# Nanobody design against a HicA family toxin

The target is a bacterial HicA family toxin from a type II toxin-antitoxin system.

Target sequence: MKGNEFIKRVRKYARANGISFEWHPEMGRGSHGVLILGNHRTVVRNPKDELKTGTLSSMFNQLDLKKEDI

Starting nanobody, numbered sequentially along the chain: EVQLQASGGGLVQAGGSLRLSCAASGSNFFILETAWYRQSPGKERELVAKSDDEKTEYADSVKGRFTISNDAAKNTVDLQMNSLKPEDTAVYYCNAYVFQRRRGGHSSYDVWGQGTQVTVSS

This is the structural model for those sequences.
Amino acid sequence: MKGNEFIKRVRKYARANGISFEWHPEMGRGSHGVLILGNHRTVVRNPKDELKTGTLSSMFNQLDLKKEDI
Amino acid sequence: EVQLQASGGGLVQAGGSLRLSCAASGSNFFILETAWYRQSPGKERELVAKSDDEKTEYADSVKGRFTISNDAAKNTVDLQMNSLKPEDTAVYYCNAYVFQRRRGGHSSYDVWGQGTQVTVSS
Repeated sequence: MKGNEFIKRVRKYARANGISFEWHPEMGRGSHGVLILGNHRTVVRNPKDELKTGTLSSMFNQLDLKKEDI
Repeated sequence: EVQLQASGGGLVQAGGSLRLSCAASGSNFFILETAWYRQSPGKERELVAKSDDEKTEYADSVKGRFTISNDAAKNTVDLQMNSLKPEDTAVYYCNAYVFQRRRGGHSSYDVWGQGTQVTVSS
């Protein structure tokens, strides 16, 4: 899935579960932004690009999410 | 403002090991990237190791001997230095790129720790 789709799905999950959500695009070091879900964060690099399997798995772990949650 | 405090430097014989530690403190922040730099007298500060969520990079001169690691729960970044050589003698500096939420906004910026001396005797 693309980074923008991941952001969109996490936003829907946060709203459905009453968890705080923040998305901060482009933080000054390349084409990446900071996604905050509750007290967790992950970095989304090149949101228009396809996320690799290993990167996506790491992002789920950082946000304390399972694949089935989104 | 986020602050970094480095520790673990000292004197060691060649072939020995040291572990440097760097602790971040502050409120409402996340660490995005971590690094260790070093500076020998008369030389420019050089990158030793850096890490983010996707990759870890090492200077060629330390590859295979040094390991950078971090603990997000403790907000620490460590540098394990093995097989030390006299040419590793330098002041070592930790660096973190942080995201911090503040009243009315947020910011991201580099934070530097104080230097810690590492001296490797032959």

All structures and binding outcomes described here are computed predictions, not measurements.

## Binder CDRs at the target's Met27 loop and Arg41 strand

Step 1 makes the CDR3 replacement Tyr97Arg, which is predicted to be neutral. The binder's Tyr97 hydrogen-bonds to the backbone of target Met27 and lies against target Arg29, whereas arginine only grazes Met27. Binder His106 also loses its packing with Met27. That these losses cost nothing evident suggests tyrosine contributes little here overall. The starting design remains the baseline, the best design so far.

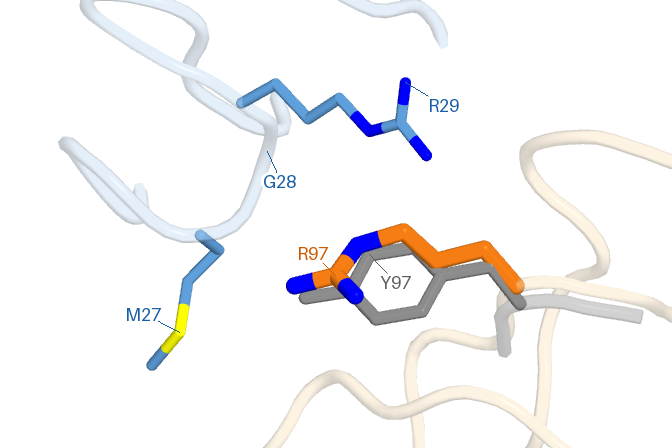
Tyr97Arg near target Met27, Gly28 and Arg29, with the old side chain in gray, the new one in orange and target residues in blue. In every panel, a dashed line is a polar contact in that particular model; the text goes by what most predictions agree on, which may be fewer bonds.

Step 2 combines Asp53Asn in CDR2 with Tyr97Trp and Ser108Arg in CDR3, and scores below the baseline. In the baseline, binder Asp53 forms a salt bridge with target Arg41 and a hydrogen bond with target Gln62, while binder Ser108 just brushes target Met27. The variant cannot be placed reliably on the target, so its contacts are unknown. Two larger side chains near the Met27 loop could crowd it, but no single replacement can be blamed, and none is kept.

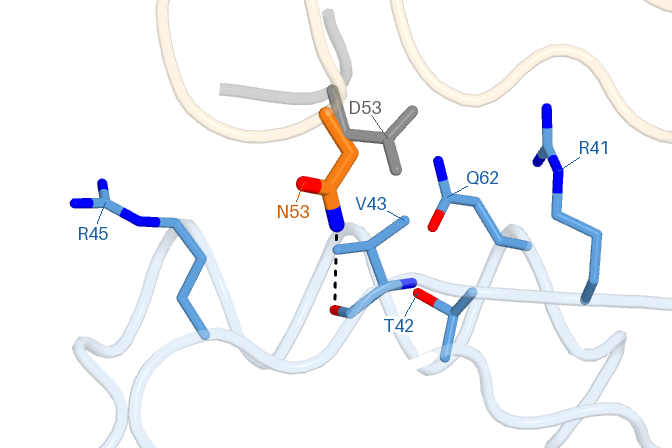
Asp53Asn beside target Arg41, Thr42, Val43, Arg45 and Gln62.

In step 3, the CDR1 replacement Leu32Trp is predicted to be deleterious. Binder Leu32 rests on target Val34 and Arg41, and with tryptophan there is no trustworthy model of the complex. The indole ring may be too bulky for a spot that accommodates leucine, which stays.

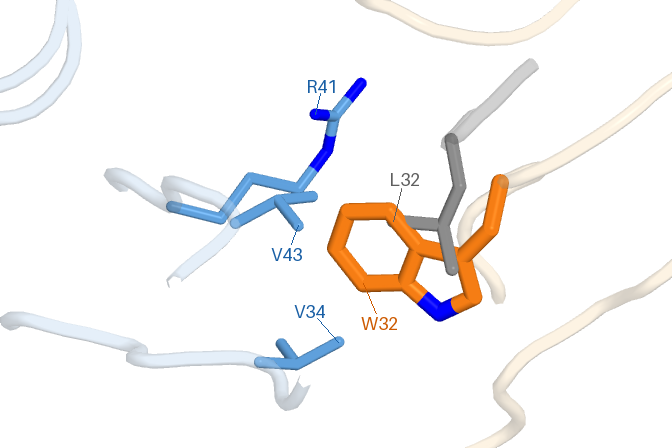
Leu32Trp with target Val34, Arg41 and Val43.

Step 4 pairs Asp53Asn with His106Arg and scores above the baseline. Binder Asn53 gives up the aspartate's links to target Arg41 and Gln62. It instead hydrogen-bonds to target Thr42 and the backbone of Val43, and its own backbone bonds to target Ser58. An amide can donate as well as accept hydrogen bonds, which may suit this stretch of strand. Binder Arg106 still lies on target His24, but without the histidine's hydrogen bond to it or its contact with Met27.

Other contacts shift too. Binder Leu32 trades target Arg41 for Val43, and binder Glu54 reaches target Thr55. Binder Tyr97 settles against target Gly28 and loses its hydrogen bond to Met27. The gain cannot be divided between the two replacements, and both enter the baseline.

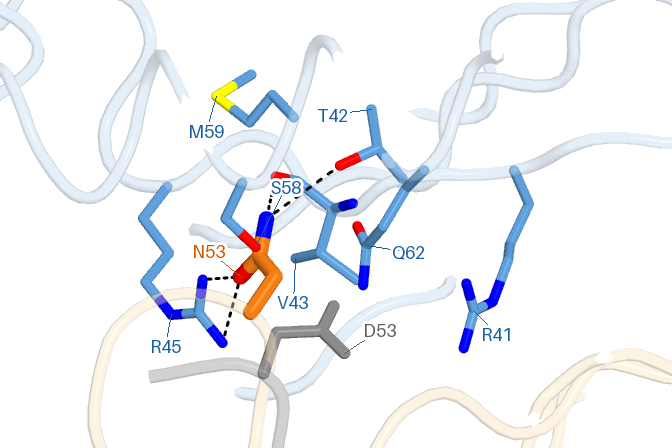
Asp53Asn among target Arg41, Thr42, Val43, Arg45, Ser58, Met59 and Gln62.

## Binder CDR3 and CDR2 at target Arg29, Glu22 and Arg45

Step 5, Tyr97Phe, is predicted to be strongly beneficial. Both rings sit against target Gly28 and Arg29, so the contacts alone do not account for the difference. One plausible reason is that the tyrosine's hydroxyl, no longer bonded to target Met27, is partly shielded from water without a partner. Phenylalanine would avoid that cost while keeping a flat face against the glycine and arginine. The baseline now carries Phe97.

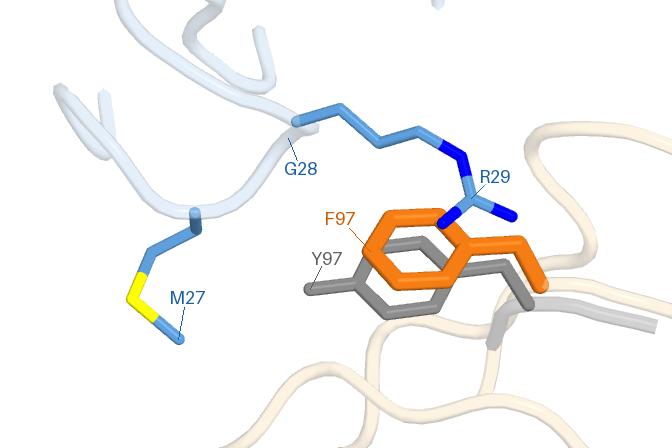
Tyr97Phe next to target Met27, Gly28 and Arg29.

With Arg101Ile, step 6 scores far below the baseline. Binder Arg101 in CDR3 forms a salt bridge with target Glu22, and the isoleucine variant has no dependable bound arrangement. A short, branched hydrocarbon is probably a poor substitute for a long, positively charged side chain beside this acidic residue. Arg101 is retained.

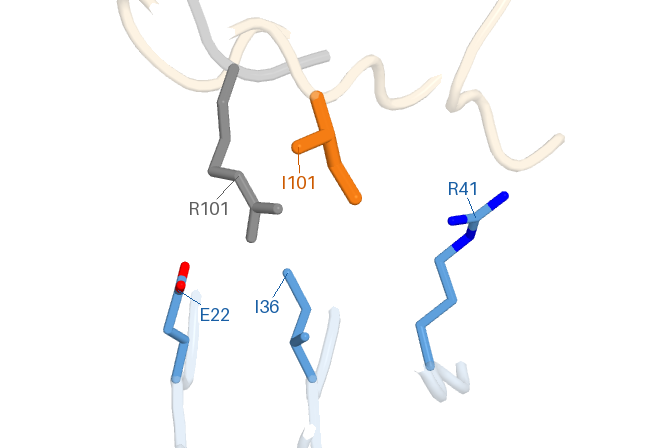
Arg101Ile with target Glu22, Ile36 and Arg41.

Step 7 introduces Asn53Gly and Phe97Tyr, a pair predicted to be strongly deleterious. The model cannot settle on how this variant docks. Glycine has no side chain to reproduce binder Asn53's hydrogen bonds to target Thr42 and Val43, and tyrosine returns the hydroxyl to the ring beside target Gly28 and Arg29. Step 5 shows that this reversal is costly by itself, so the glycine's share is unknown. Neither is adopted.

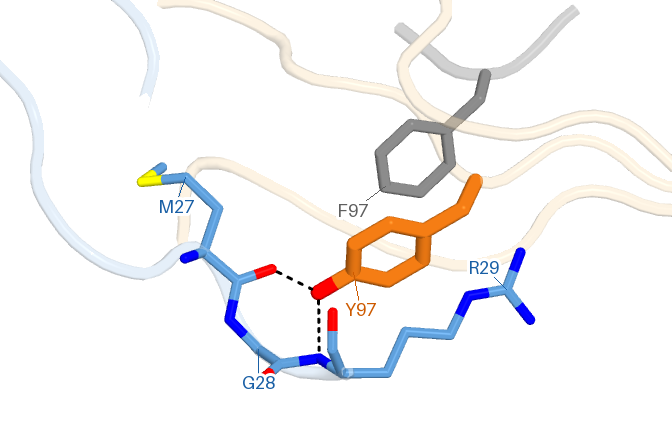
Phe97Tyr alongside target Met27, Gly28 and Arg29.

Step 8 brings together Glu54Ala and Lys55Gly in CDR2 and Ser108Thr in CDR3, and the result scores above the baseline. Binder Glu54 has salt bridges with target Arg45 and Lys52, while alanine keeps only the packing against Arg45. Binder position 55 has no persistent target contact as either lysine or glycine. Binder Thr108 does what the serine does in the baseline, resting on target Met27 and hydrogen-bonding to its backbone. Nearby, binder Arg106 exchanges a hydrogen bond with target His24 for a salt bridge with Glu22, and binder Glu33 loses some packing against target Arg29.

The contacts offer no clear explanation for the gain. Exposed salt bridges often add little, and smaller residues may let the CDR2 turn sit more comfortably. All three replacements are carried forward.

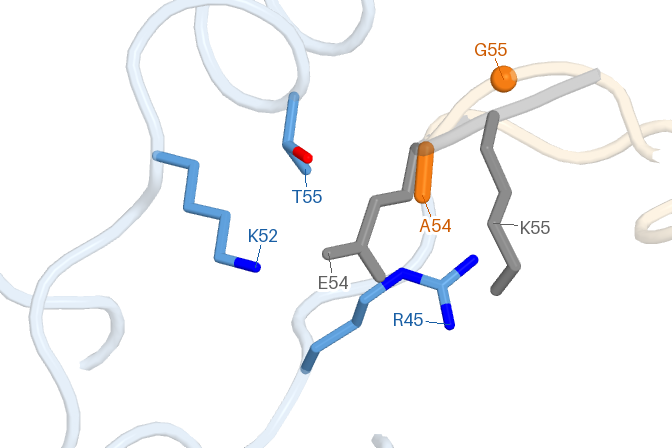
Glu54Ala and Lys55Gly near target Arg45, Lys52 and Thr55.

Phe97Leu, in step 9, scores far below the baseline. Where the phenyl ring covers target Gly28 and Arg29, leucine hardly reaches Arg29. Binder Phe30 loses contact with target His40, binder Phe99 with Met27, and binder Arg106 with Glu22. New contacts from binder Glu33 and Asp52 to target Arg45 evidently do not compensate. Hydrophobicity alone seems insufficient at position 97, and the flat ring may help position the rest of the interface. Phe97 stays.

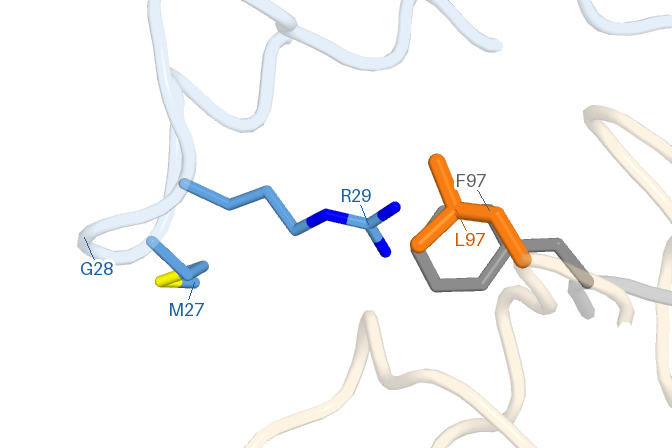
Phe97Leu by target Met27, Gly28 and Arg29.

Step 10 tests Arg101Lys, which is predicted to be neutral. The arginine's salt bridge with target Glu22 gives way to only slight contact with Glu22 and Ile36, and binder Glu33 regains its packing on target Arg29. That particular salt bridge therefore looks dispensable. Taken with step 6, this suggests that a long, positive side chain matters more than its exact pairing. The baseline keeps Arg101.

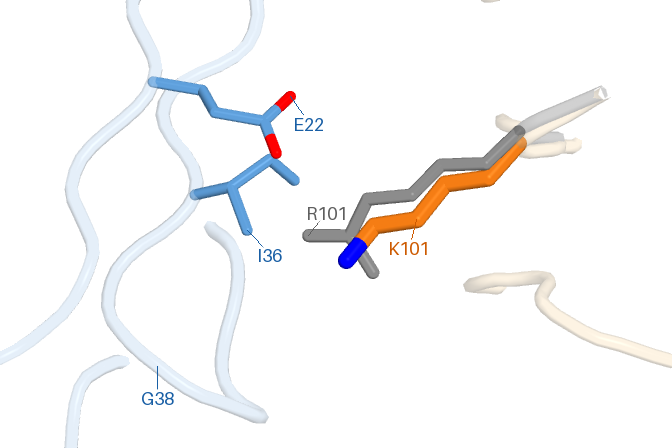
Arg101Lys with target Glu22, Ile36 and Gly38.

## Binder CDR3 around target His24 and Met27

In step 11, Ala54Ser, Arg106Phe and Ser107Val together are predicted to be strongly deleterious. Binder Phe106 keeps the arginine's packing on target His24 and Met27 but cannot form its salt bridge with Glu22. Binder Ser54 only skims target Arg45 and Thr55, where alanine sits against Arg45. Binder Val107 loses the serine's marginal contact with Met27, and binder Glu33 gains a salt bridge with Arg45. Removing polar chemistry from position 106 is a reasonable suspect, although the three effects cannot be separated. The baseline is unchanged.

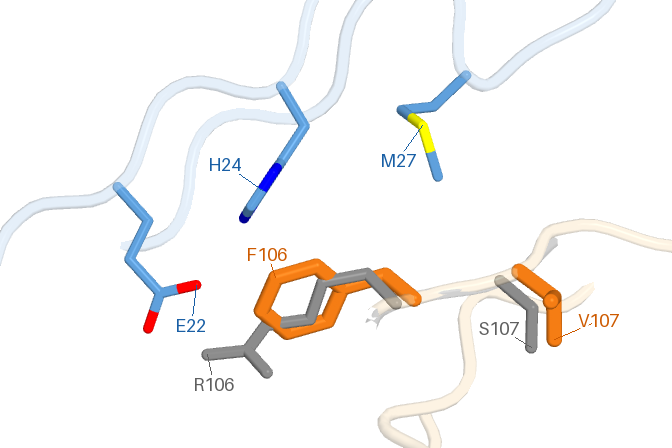
Arg106Phe and Ser107Val near target Glu22, His24 and Met27.

Step 12 applies Phe99Ile, Arg101Phe and Asp110Glu, and scores far below the baseline. No reliable complex emerges, and each replacement disturbs a residue with a clear role. Binder Phe99 spreads across target His24, Met27, Val34 and Ile36, while binder Arg101 and Asp110 form salt bridges with target Glu22 and Arg29, respectively. Losing the charge at 101 echoes step 6, but the smaller Ile99 or the longer Glu110 may also contribute. All three are set aside.

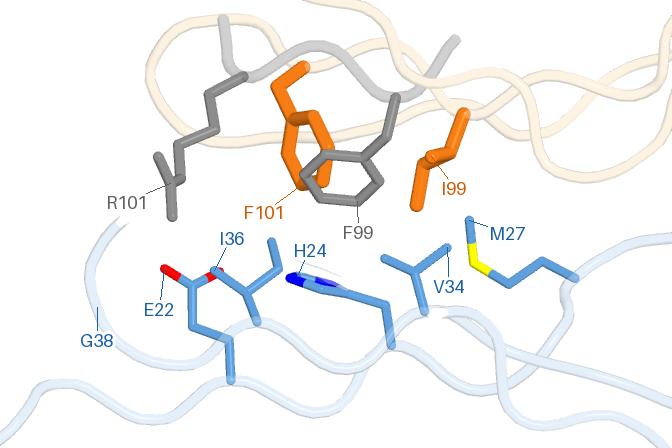
Phe99Ile and Arg101Phe with target Glu22, His24, Met27, Val34, Ile36 and Gly38.

Thr108Ser, in step 13, scores about level with the baseline. Either residue packs against target Met27 and hydrogen-bonds to its backbone, so the threonine's methyl group appears unimportant. Binder Arg106 switches from its salt bridge with target Glu22 back to a hydrogen bond with His24, and binder Glu33 again packs on target Arg29. Since this step undoes one part of step 8 with no clear cost, that earlier gain probably comes from the CDR2 replacements, singly or together. Thr108 remains in the baseline.

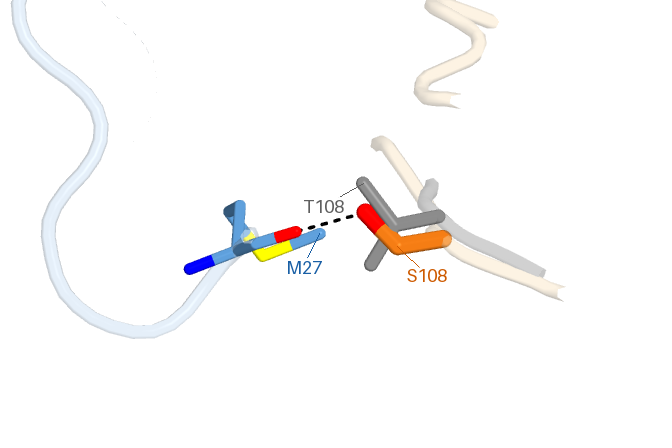
Thr108Ser beside target Met27.

## The target's strand surface and Gly28–Arg29 loop

Step 14 combines Leu32Phe, Glu33Gln and Asn53Arg, and is predicted to be strongly deleterious. In the baseline, binder Leu32 lies on target Val34 and Val43, and binder Glu33 pairs with target Arg29. Binder Asn53 hydrogen-bonds to target Thr42, Val43, Arg45 and Ser58. The variant's placement is too uncertain to read contacts from. Phenylalanine may crowd the valines, glutamine removes the charge facing Arg29, and arginine brings bulk and positive charge near Arg45. Any of these could be responsible, and none is kept.

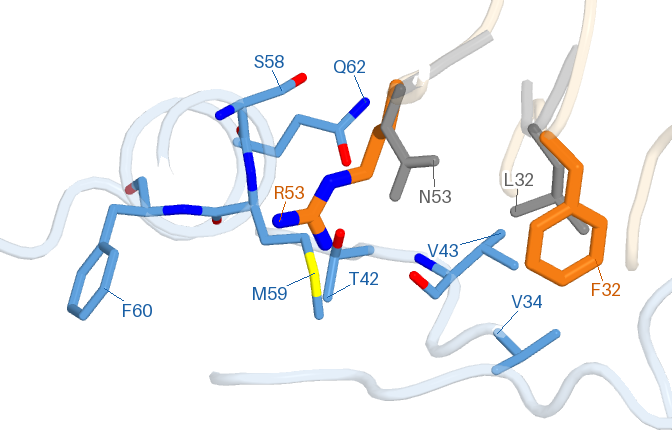
Asn53Arg and Leu32Phe, with the variant laid onto the earlier design's pose, near target Val34, Thr42, Val43, Ser58, Met59, Phe60 and Gln62.

Step 15, Phe97Trp, scores below the baseline. The larger ring keeps contact with target Arg29 and reaches target His32 and Val43, but leaves Gly28. Binder Arg106 comes away from target Met27, while binder Glu33 and Asp52 gain contacts with target Arg45, as they do with Leu97. Tryptophan costs less than leucine, consistent with a preference for an aromatic face, but its size probably shifts the fit. Phenylalanine is retained.

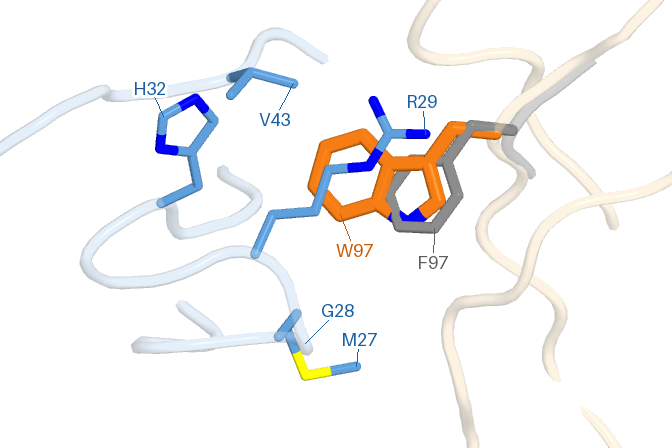
Phe97Trp among target Met27, Gly28, Arg29, His32 and Val43.

Step 16 makes Phe30Gly, Phe97Val and Arg106Gly, and scores far below the baseline. The variant has no credible docked structure. It removes binder Phe30's ring from target Ile36, Asn39, His40 and Arg41, and Phe97's ring from target Gly28 and Arg29. It also removes binder Arg106's reach to target Glu22, His24 and Met27. So much lost surface is a likely cause, though the individual costs are unknown. These replacements are not carried forward.

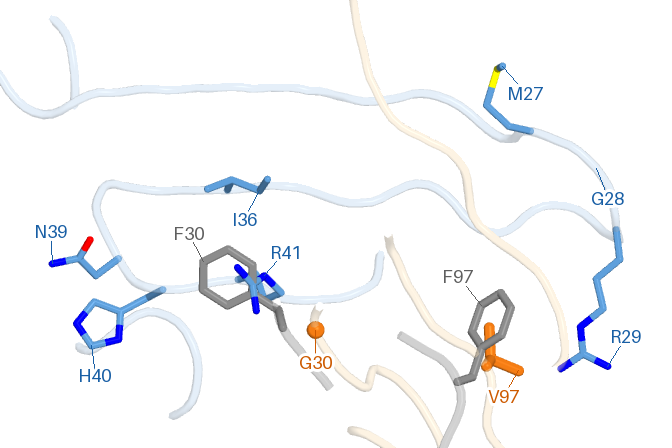
Phe30Gly and Phe97Val with target Met27, Gly28, Arg29, Ile36, Asn39, His40 and Arg41.

## The resulting design and the target's preferences

The best design overall is the baseline from step 8, carrying Asp53Asn, Glu54Ala, Lys55Gly, Tyr97Phe, His106Arg and Ser108Thr. It scores far above the starting nanobody, and its interface is modelled with confidence.

Final sequence: EVQLQASGGGLVQAGGSLRLSCAASGSNFFILETAWYRQSPGKERELVAKSDNAGTEYADSVKGRFTISNDAAKNTVDLQMNSLKPEDTAVYYCNAFVFQRRRGGRSTYDVWGQGTQVTVSS

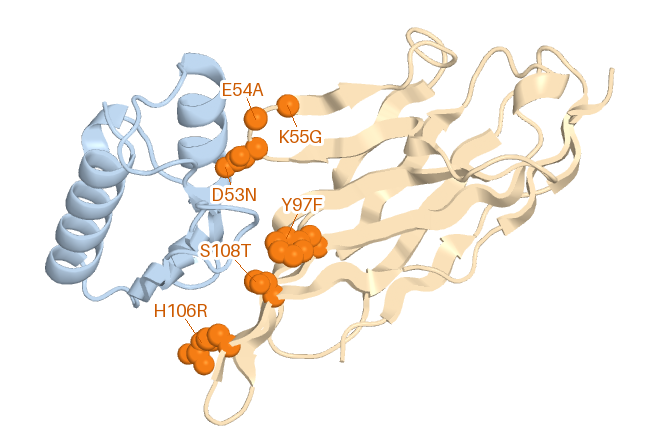
The whole final complex, with the target in pale blue, the binder in pale orange and side chains that differ from the start as orange spheres.

The predictions most clearly favor phenylalanine at binder position 97, against target Gly28 and Arg29. Tyrosine, leucine and tryptophan all score below it. Binder Phe30, Leu32 and Phe99 cover the target's strand surface around Val34 and Ile36. Of these, only position 32 is tested alone, and leucine is preferred there to tryptophan.

Near target Glu22 and His24, the predictions favor a long, positive side chain at binder position 101, either arginine or lysine. The best design also has arginine at 106, and serine or threonine serves equally at 108 against target Met27. Binder Glu33 and Asp110 pair with target Arg29, and binder Asp52 with target Arg45, although their separate contributions are untested. In CDR2, the favored combination is a hydrogen-bonding Asn53 along target Thr42 and Val43, followed by small residues at 54 and 55.

The predictions argue against extra bulk at binder position 32, hydrophobic replacements for the positive residues near target Glu22, and stripping several large contact side chains at once.